# Mutating a nanobody against a GNAT family acetyltransferase

An arginine projects from a helix of this target, a GNAT family acetyltransferase, offering a positive charge and a long side chain rich in hydrogen bond donors. The nanobody's site took in that helix and a nearby loop.

Target sequence: MRHTMRAEYEHVGASGEEESPGHEVRTWHMVRGDGNVAMCGRVLQPEAETRPDGDWGTWPKLSCHTCGALYLREVA

Starting nanobody: QVQLAESGGGLVQPGGSLRLSCSASGGTDDILIMGWYRQAPGKQRELVASINVDDDSITNYADSVKGRFTISRDNVEKRVYLEMNNLKPEDTAVYYCNAQDVYGDYWGQGTQVTVSS

The predicted pose of the binder on its target:
């Protein structure tokens, strides 16, 4: 199984709408394959920034805990 | 070790409703995700719905059940529910409760749901 990092951006305004891709990443998530549903269950924007799973851990304060726990189970 | 117990299955007519319940016991403090899977005869087990234990707003549904099924959780009891509305014959399956923690996956024994005229 391949994994891909995918970004979640800040939620802003009264409606809590997520910012468009290109803005600062709020949280990095892990996805199985190349989809847009994170391992934690959150649905991410299809156009959100992606990175190879080897970059996991580069931004520890911006990394989804649930995604990290489930990812390490699968690759450890 | 997490132990899961399902209830609420049964026989219902098309268009009917059922509510499944699952309780988790044992070492439940590290549960990350809870959910429901189903397996129909001759088919592989498939995800029906899942819910994030830390954030109940984070849910995921199979396309075939969106708008008809609702997953929810009781924060106090580590209990998860599946409200099934507008049931169809293709929803007939054994439904399994699932929990995922930092160590592995845990499964209930399953509860039969049969939708038939």
């Amino acid at each position: 199984m391949r994994h891909t990092m995918r970004a979640e951006y800040e939620h802003v305004g009264a409606s809590g709408e997520e910012e468009s891709p290109g803005h600062e990443v709020r949280t990095w998530h892990m996805v199985r394959g190349d989809g847009n549903v994170a391992m934690c269950g959150r649905v991410l924007q299809p156009e959100a920034e992606t990175r190879p799973d080897g970059d996991w851990g580069t931004w520890p304060k911006l990394s989804c805990h649930t995604c990290g726990a489930l990812y390490l189970r699968e690759v450890a | 070790q997490v132990q899961l117990a399902e209830s609420g299955g049964g026989l219902v007519q098309p268009g009917g409703s059922l509510r499944l319940s699952c309780s988790a016991s044992g070492g439940t403090d590290d549960i990350l995700i809870m959910g429901w899977y189903r397996q129909a005869p001759g088919k592989q087990r498939e995800l029906v719905a899942s819910i994030n234990v830390d954030d109940d707003s984070i849910t995921n549904y199979a396309d075939s059940v969106k708008g008809r099924f609702t997953i929810s959780r009781d924060n106090v009891e580590k209990r998860v529910y599946l409200e099934m509305n507008n049931l169809k014959p293709e929803d007939t399956a054994v439904y399994y409760c699932n929990a995922q923690d930092v160590y592995g996956d845990y499964w209930g024994q399953g509860t039969q749901v049969t939708v038939s005229s």

All structures and binding outcomes here were computed from models of the complex, and none was measured. Residues are numbered sequentially along each chain, not by an antibody scheme. Each trial mutated the best nanobody so far, called the parent sequence, and was compared with it.

## Trial 1: CDR3 position 105

The first mutation put alanine in place of Asp105, which formed a salt bridge with the target's Arg73. Computed binding went down sharply, and the parent sequence stayed. The variant could not be placed reliably on the target. Alanine has neither charge nor reach, so losing the ion pair probably removed an anchor.

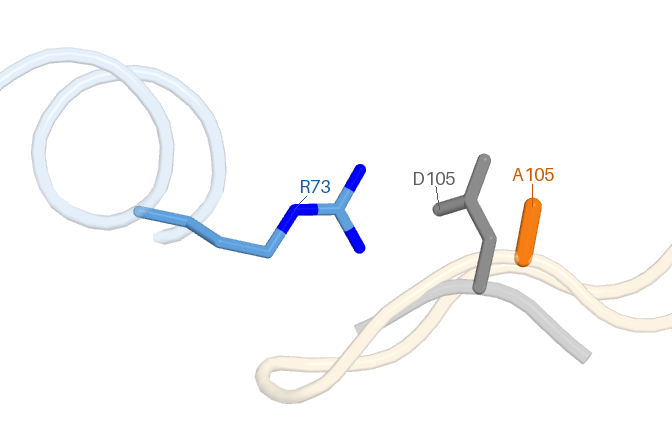
Alanine in place of Asp105 near the target's Arg73, with the old side chain in gray, the new one in orange and target residues in blue. Dashes in these pictures mark polar contacts in a single prediction; the description keeps to bonds found in a majority of the models.

## Trial 2: CDR3 position 101

Leucine went in place of Asp101, whose backbone hydrogen-bonded to the target's Arg73. Predicted affinity was essentially unchanged, and the mutation was not kept. Leucine made the same backbone bond, suggesting that this aspartate's charge mattered little.

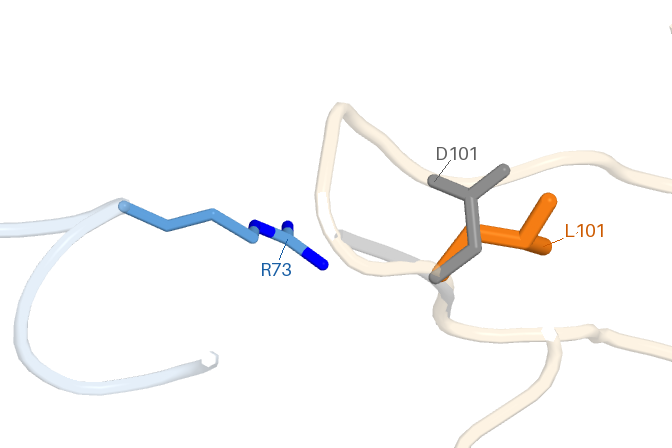
Leucine in place of Asp101, with the target's Arg73.

## Trial 3: CDR2 position 52

Serine was tried in place of Asn52, a hydrogen bond partner for the backbone of the target's Cys40. The predicted effect was neutral, so the parent sequence stood. The shorter serine only grazed Cys40, but the nanobody's Ile33 gained contact with target Leu70, and its Asp54 bonded to target Thr66. These gains may have offset the loss.

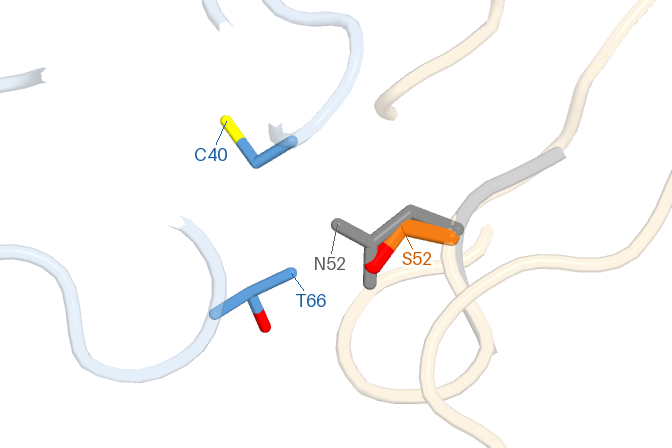
Serine in place of Asn52, with the target's Cys40 and Thr66.

## Trial 4: Positions 58 and 105

This trial combined tyrosine in place of Ile58, which rested against the target's Gly41 and Arg42, with glutamine in place of Asp105, the partner of Arg73. The pair was expected to reduce affinity greatly and was dropped. No dependable binding arrangement emerged. Glutamine's lack of charge could explain that, though the bulky tyrosine may have contributed.

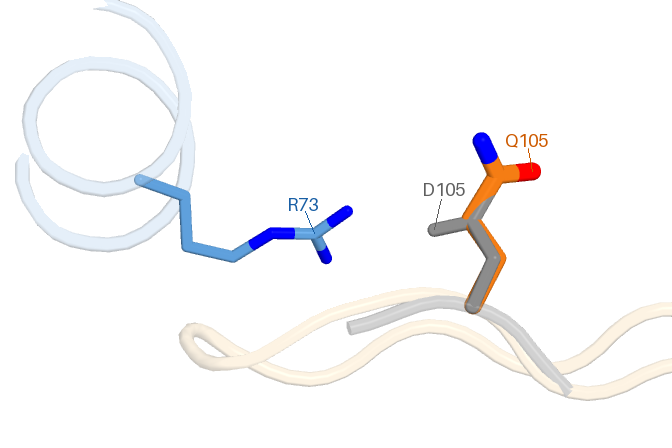
Glutamine in place of Asp105 near the target's Arg73, with the variant overlaid on the earlier design's pose.

## Trial 5: Positions 59 and 105

Leucine in place of Thr59, which only brushed the target's Gly41, came with tyrosine in place of the salt-bridging Asp105. The predicted effect was strongly negative, and neither was retained. The model gave no trustworthy placement. Losing the acid opposite Arg73 was the likelier cause, but leucine's share could not be separated.

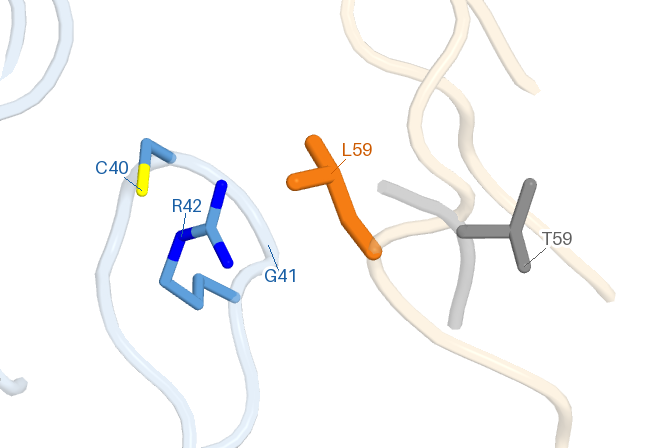
Leucine in place of Thr59 near the target's Cys40, Gly41 and Arg42, with the variant overlaid on the earlier design's pose.

## Trial 6: CDR1 position 32

Phenylalanine went in place of Leu32, which made a hydrophobic contact with Leu70 on the target helix. Computed binding fell steeply, leaving the parent sequence in place. The variant's position on the target was uncertain. Both side chains are nonpolar, so the larger, rigid ring may simply have fitted poorly against the helix.

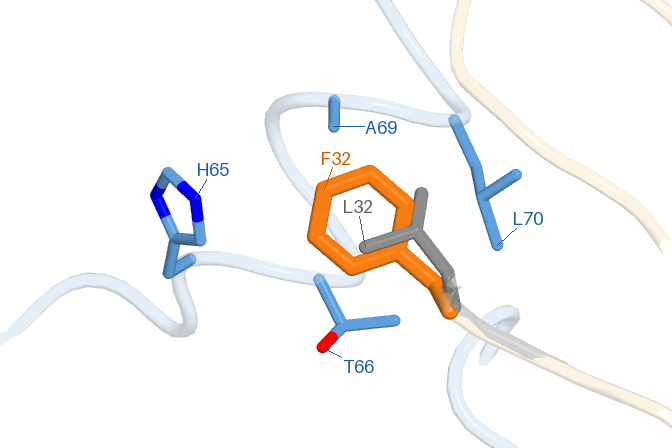
Phenylalanine in place of Leu32, with the target's His65, Thr66, Ala69 and Leu70.

## Trial 7: CDR2 position 54

Next came glutamate in place of Asp54, which scarcely reached the target's Thr66. This was expected to enhance affinity, and the variant became the parent sequence. Glu54 hydrogen-bonded to the target's His65 and Thr66 and lay against the histidine, while the nanobody's Leu32 gained contact with target Ala69. An extra methylene apparently brought the same charge within reach of the helix's polar groups.

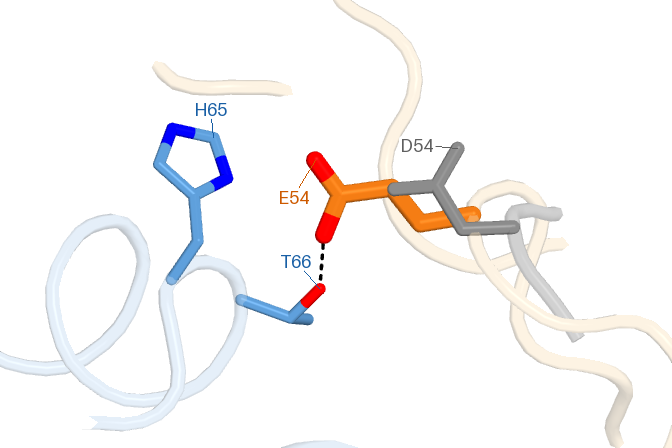
Glutamate in place of Asp54, with the target's His65 and Thr66.

## Trial 8: CDR3 positions 101 and 105

Isoleucine in place of Asp101 was paired with tyrosine in place of Asp105. The old residues held the target's Arg73 through a backbone bond and a salt bridge, respectively. Predicted affinity dropped heavily, and the pair was discarded. The complex could not be modelled with confidence. Since position 101 had tolerated leucine, suspicion fell mainly on the lost charge at 105.

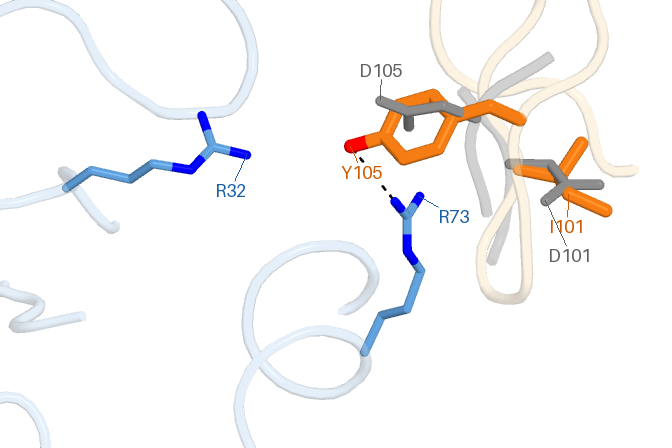
Isoleucine in place of Asp101 and tyrosine in place of Asp105, with the target's Arg32 and Arg73.

## Trial 9: CDR3 positions 103 and 104

Alanine went in place of both Tyr103, which lightly touched the target's Arg73, and Gly104, whose backbone bonded to it. Computed binding went up, and both mutations joined the parent sequence. The alanines made the same contacts as their predecessors, so contacts did not explain the gain. Replacing glycine may have steadied the loop, or shedding the ring may have eased crowding, but neither mutation was tested alone.

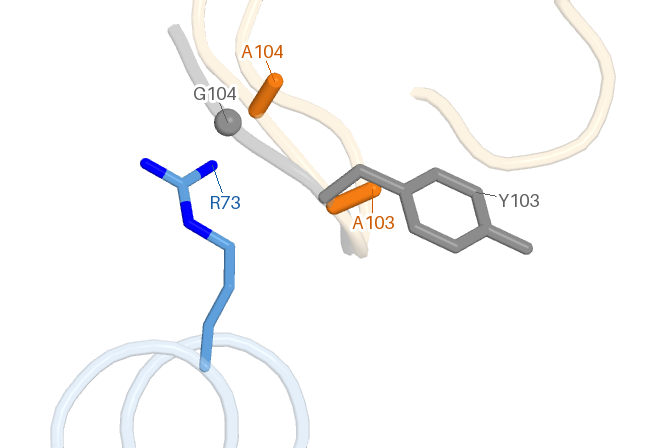
Alanines in place of Tyr103 and Gly104, with the target's Arg73.

## Trial 10: CDR2 position 54

Aspartate was put back in place of Glu54, which hydrogen-bonded to the target's His65 and Thr66. The predicted effect was negative, so glutamate stayed. Aspartate lost those bonds and made only a faint contact with Thr66. With the charge unchanged, this supported side-chain length as the deciding feature.

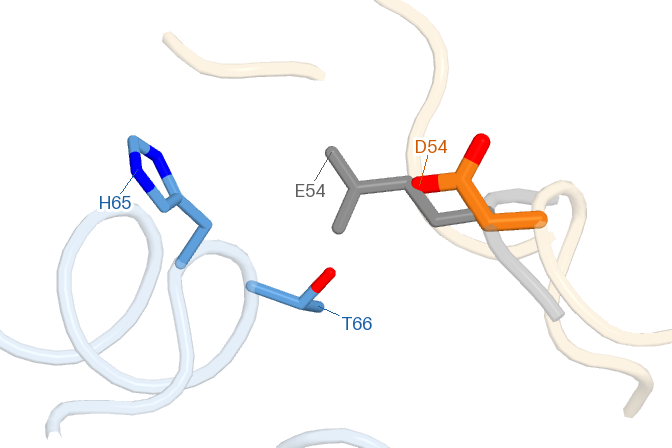
Aspartate in place of Glu54, with the target's His65 and Thr66.

## Trial 11: CDR2 position 58

Asparagine was tried in place of Ile58, which lay over the target's Gly41 and Arg42. The mutation was expected to reduce affinity and was set aside. Asn58 still touched Arg42 and hydrogen-bonded to the backbone of Cys40 and Arg42. Meanwhile, the nanobody's Asn52 switched its bond from Cys40 to target Thr66. The new polar contacts, which must compete with water, apparently did not repay the loss of isoleucine's nonpolar fit and the rearrangement.

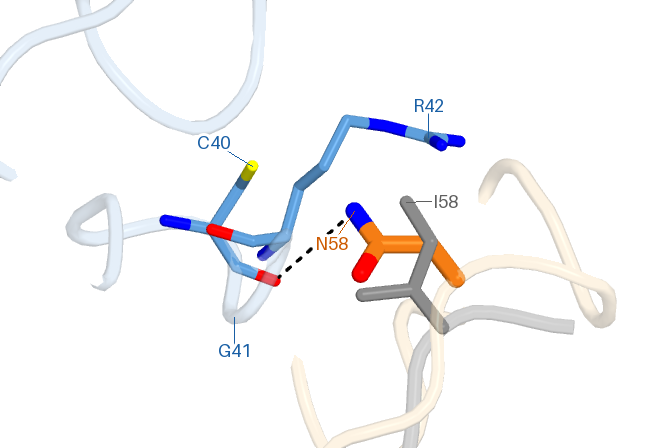
Asparagine in place of Ile58, with the target's Cys40, Gly41 and Arg42.

## Trial 12: CDR3 position 105

Alanine in place of Asp105, the salt bridge partner of the target's Arg73, was now tested in the updated parent sequence. Computed binding went down, and aspartate was retained. This time the complex could be modelled: Ala105 hardly met Arg73, and the nanobody's Gln100 picked up a hydrogen bond to it. That bond and the mutations adopted since trial 1 may have softened the loss without replacing the ion pair.

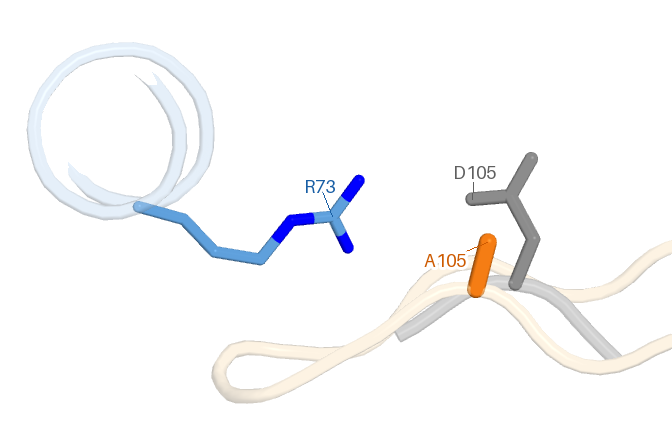
Alanine in place of Asp105, with the target's Arg73.

## Trial 13: CDR3 positions 101 and 105

Arginine in place of Asp101 came with asparagine in place of Asp105, changing residues that held the target's Arg73 by backbone and side chain, respectively. The predicted effect was severely negative, and the parent sequence stood. No convincing arrangement was found. Removing both acids while adding a positive charge near Arg73 plausibly turned attraction into repulsion.

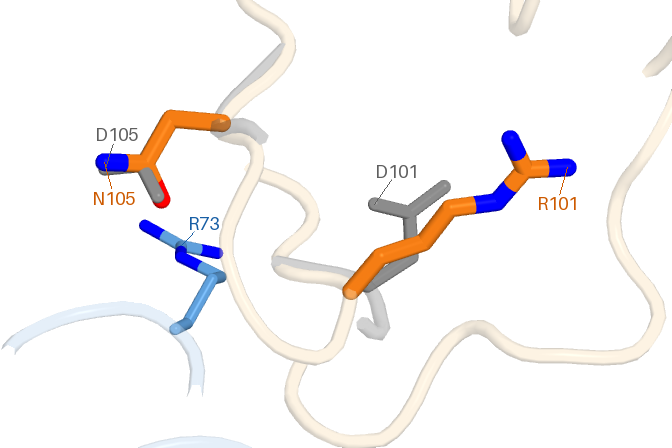
Arginine in place of Asp101 and asparagine in place of Asp105 near the target's Arg73, with the variant overlaid on the earlier design's pose.

## Trial 14: CDR3 position 100

Tyrosine went in place of Gln100, which had only glancing contact with the target's Leu70 and Arg73. A large reduction in affinity was expected, and the mutation was rejected. Tyrosine touched the same residues just as lightly, leaving no explanation in the contacts. The ring might have disturbed the shape of CDR3.

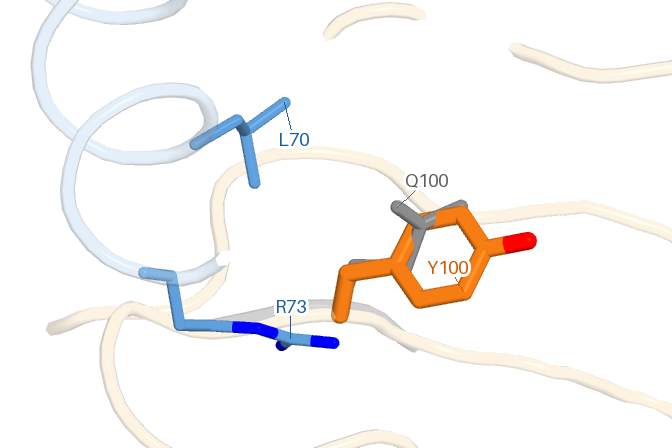
Tyrosine in place of Gln100, with the target's Leu70 and Arg73.

## Trial 15: Positions 58 and 105

Valine in place of Ile58, which covered the target's Gly41 and Arg42, was combined with asparagine in place of Asp105, which paired with Arg73. Computed binding went far down, and neither was kept. Valine preserved the loop contacts, while Asn105 made a hydrogen bond to Arg73 instead of a salt bridge. Asparagine resembles aspartate in shape, so the missing charge was the likely problem, although valine's smaller surface could also have mattered.

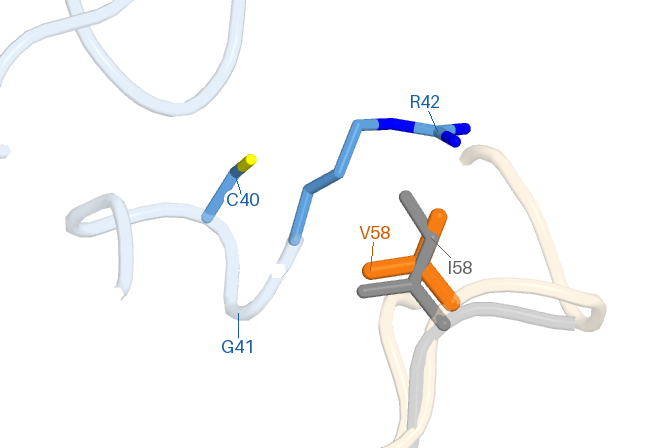
Valine in place of Ile58, with the target's Cys40, Gly41 and Arg42.

## Trial 16: Positions 56, 100 and 101

This variant had proline in place of Asp56, valine in place of Gln100 and threonine in place of Asp101. Asp56 had no lasting target contact, Gln100 skimmed the target's Leu70 and Arg73, and Asp101 bonded to Arg73 through its backbone.

The predicted effect was positive, and all three entered the parent sequence. Their contacts were unchanged, and the nanobody's Ile33 even lost touch with target Thr66, so the interface offered no clear explanation. Proline and the beta-branched residues may have stiffened the loops, but no single mutation could be credited.

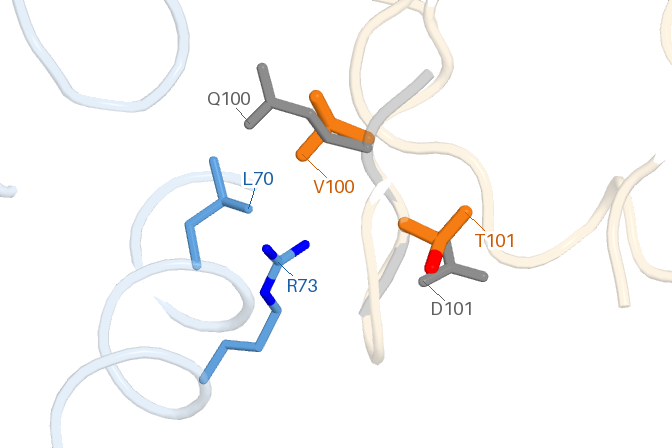
Valine in place of Gln100 and threonine in place of Asp101, with the target's Leu70 and Arg73.

## Trial 17: CDR1 positions 32 and 33

Isoleucine went in place of Leu32, which sat against the target's Ala69 and Leu70, and methionine in place of Ile33, which met Cys40. Predicted affinity fell substantially, and the parent sequence was kept. Ile32 held Leu70 but traded Ala69 for Thr66, while Met33 touched Cys40 and Thr66. All these side chains are hydrophobic, suggesting that shape mattered at one or both positions.

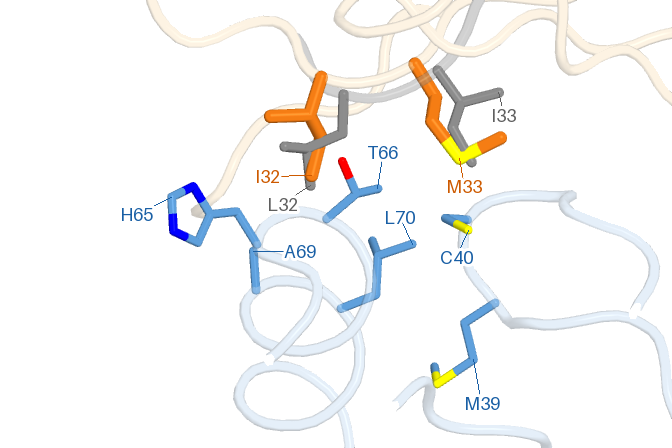
Isoleucine in place of Leu32 and methionine in place of Ile33, with the target's Met39, Cys40, His65, Thr66, Ala69 and Leu70.

## The final design and what the target favors

The best design came from trial 16, carrying Glu54, Pro56, Val100, Thr101, Ala103 and Ala104. Its computed binding was far above that of the starting nanobody, though the modelled interface was only moderately confident.

Final nanobody: QVQLAESGGGLVQPGGSLRLSCSASGGTDDILIMGWYRQAPGKQRELVASINVEDPSITNYADSVKGRFTISRDNVEKRVYLEMNNLKPEDTAVYYCNAVTVAADYWGQGTQVTVSS

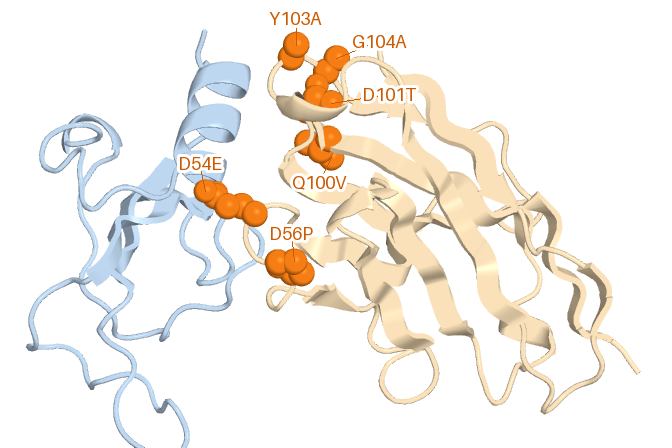
The final complex, with the target in pale blue, the nanobody in pale orange and side chains that differ from the start as orange spheres.

The predictions most consistently favored aspartate at nanobody position 105, facing the target's Arg73. Every variant lacking it fared worse. Positions 101 and 104 held the same arginine through their backbones and accepted other side chains.

Along the target helix, the models favored glutamate at nanobody position 54, long enough to reach His65 and Thr66, and leucine at 32 against Ala69 and Leu70. At the target loop, they favored keeping the nonpolar Ile33 against Cys40 and Ile58 over Gly41 and Arg42. The nanobody's Asn52 and framework Asn60 bonded to that loop's backbone, though serine served about as well at 52. Its Asp55 formed a salt bridge with Arg42 but was never mutated.

The changes to avoid, by these predictions, were removing the charge at 105, shortening the acid at 54, putting asparagine at 58, introducing an aromatic ring at 32 or 100, and reshaping the hydrophobic pair at 32 and 33 together.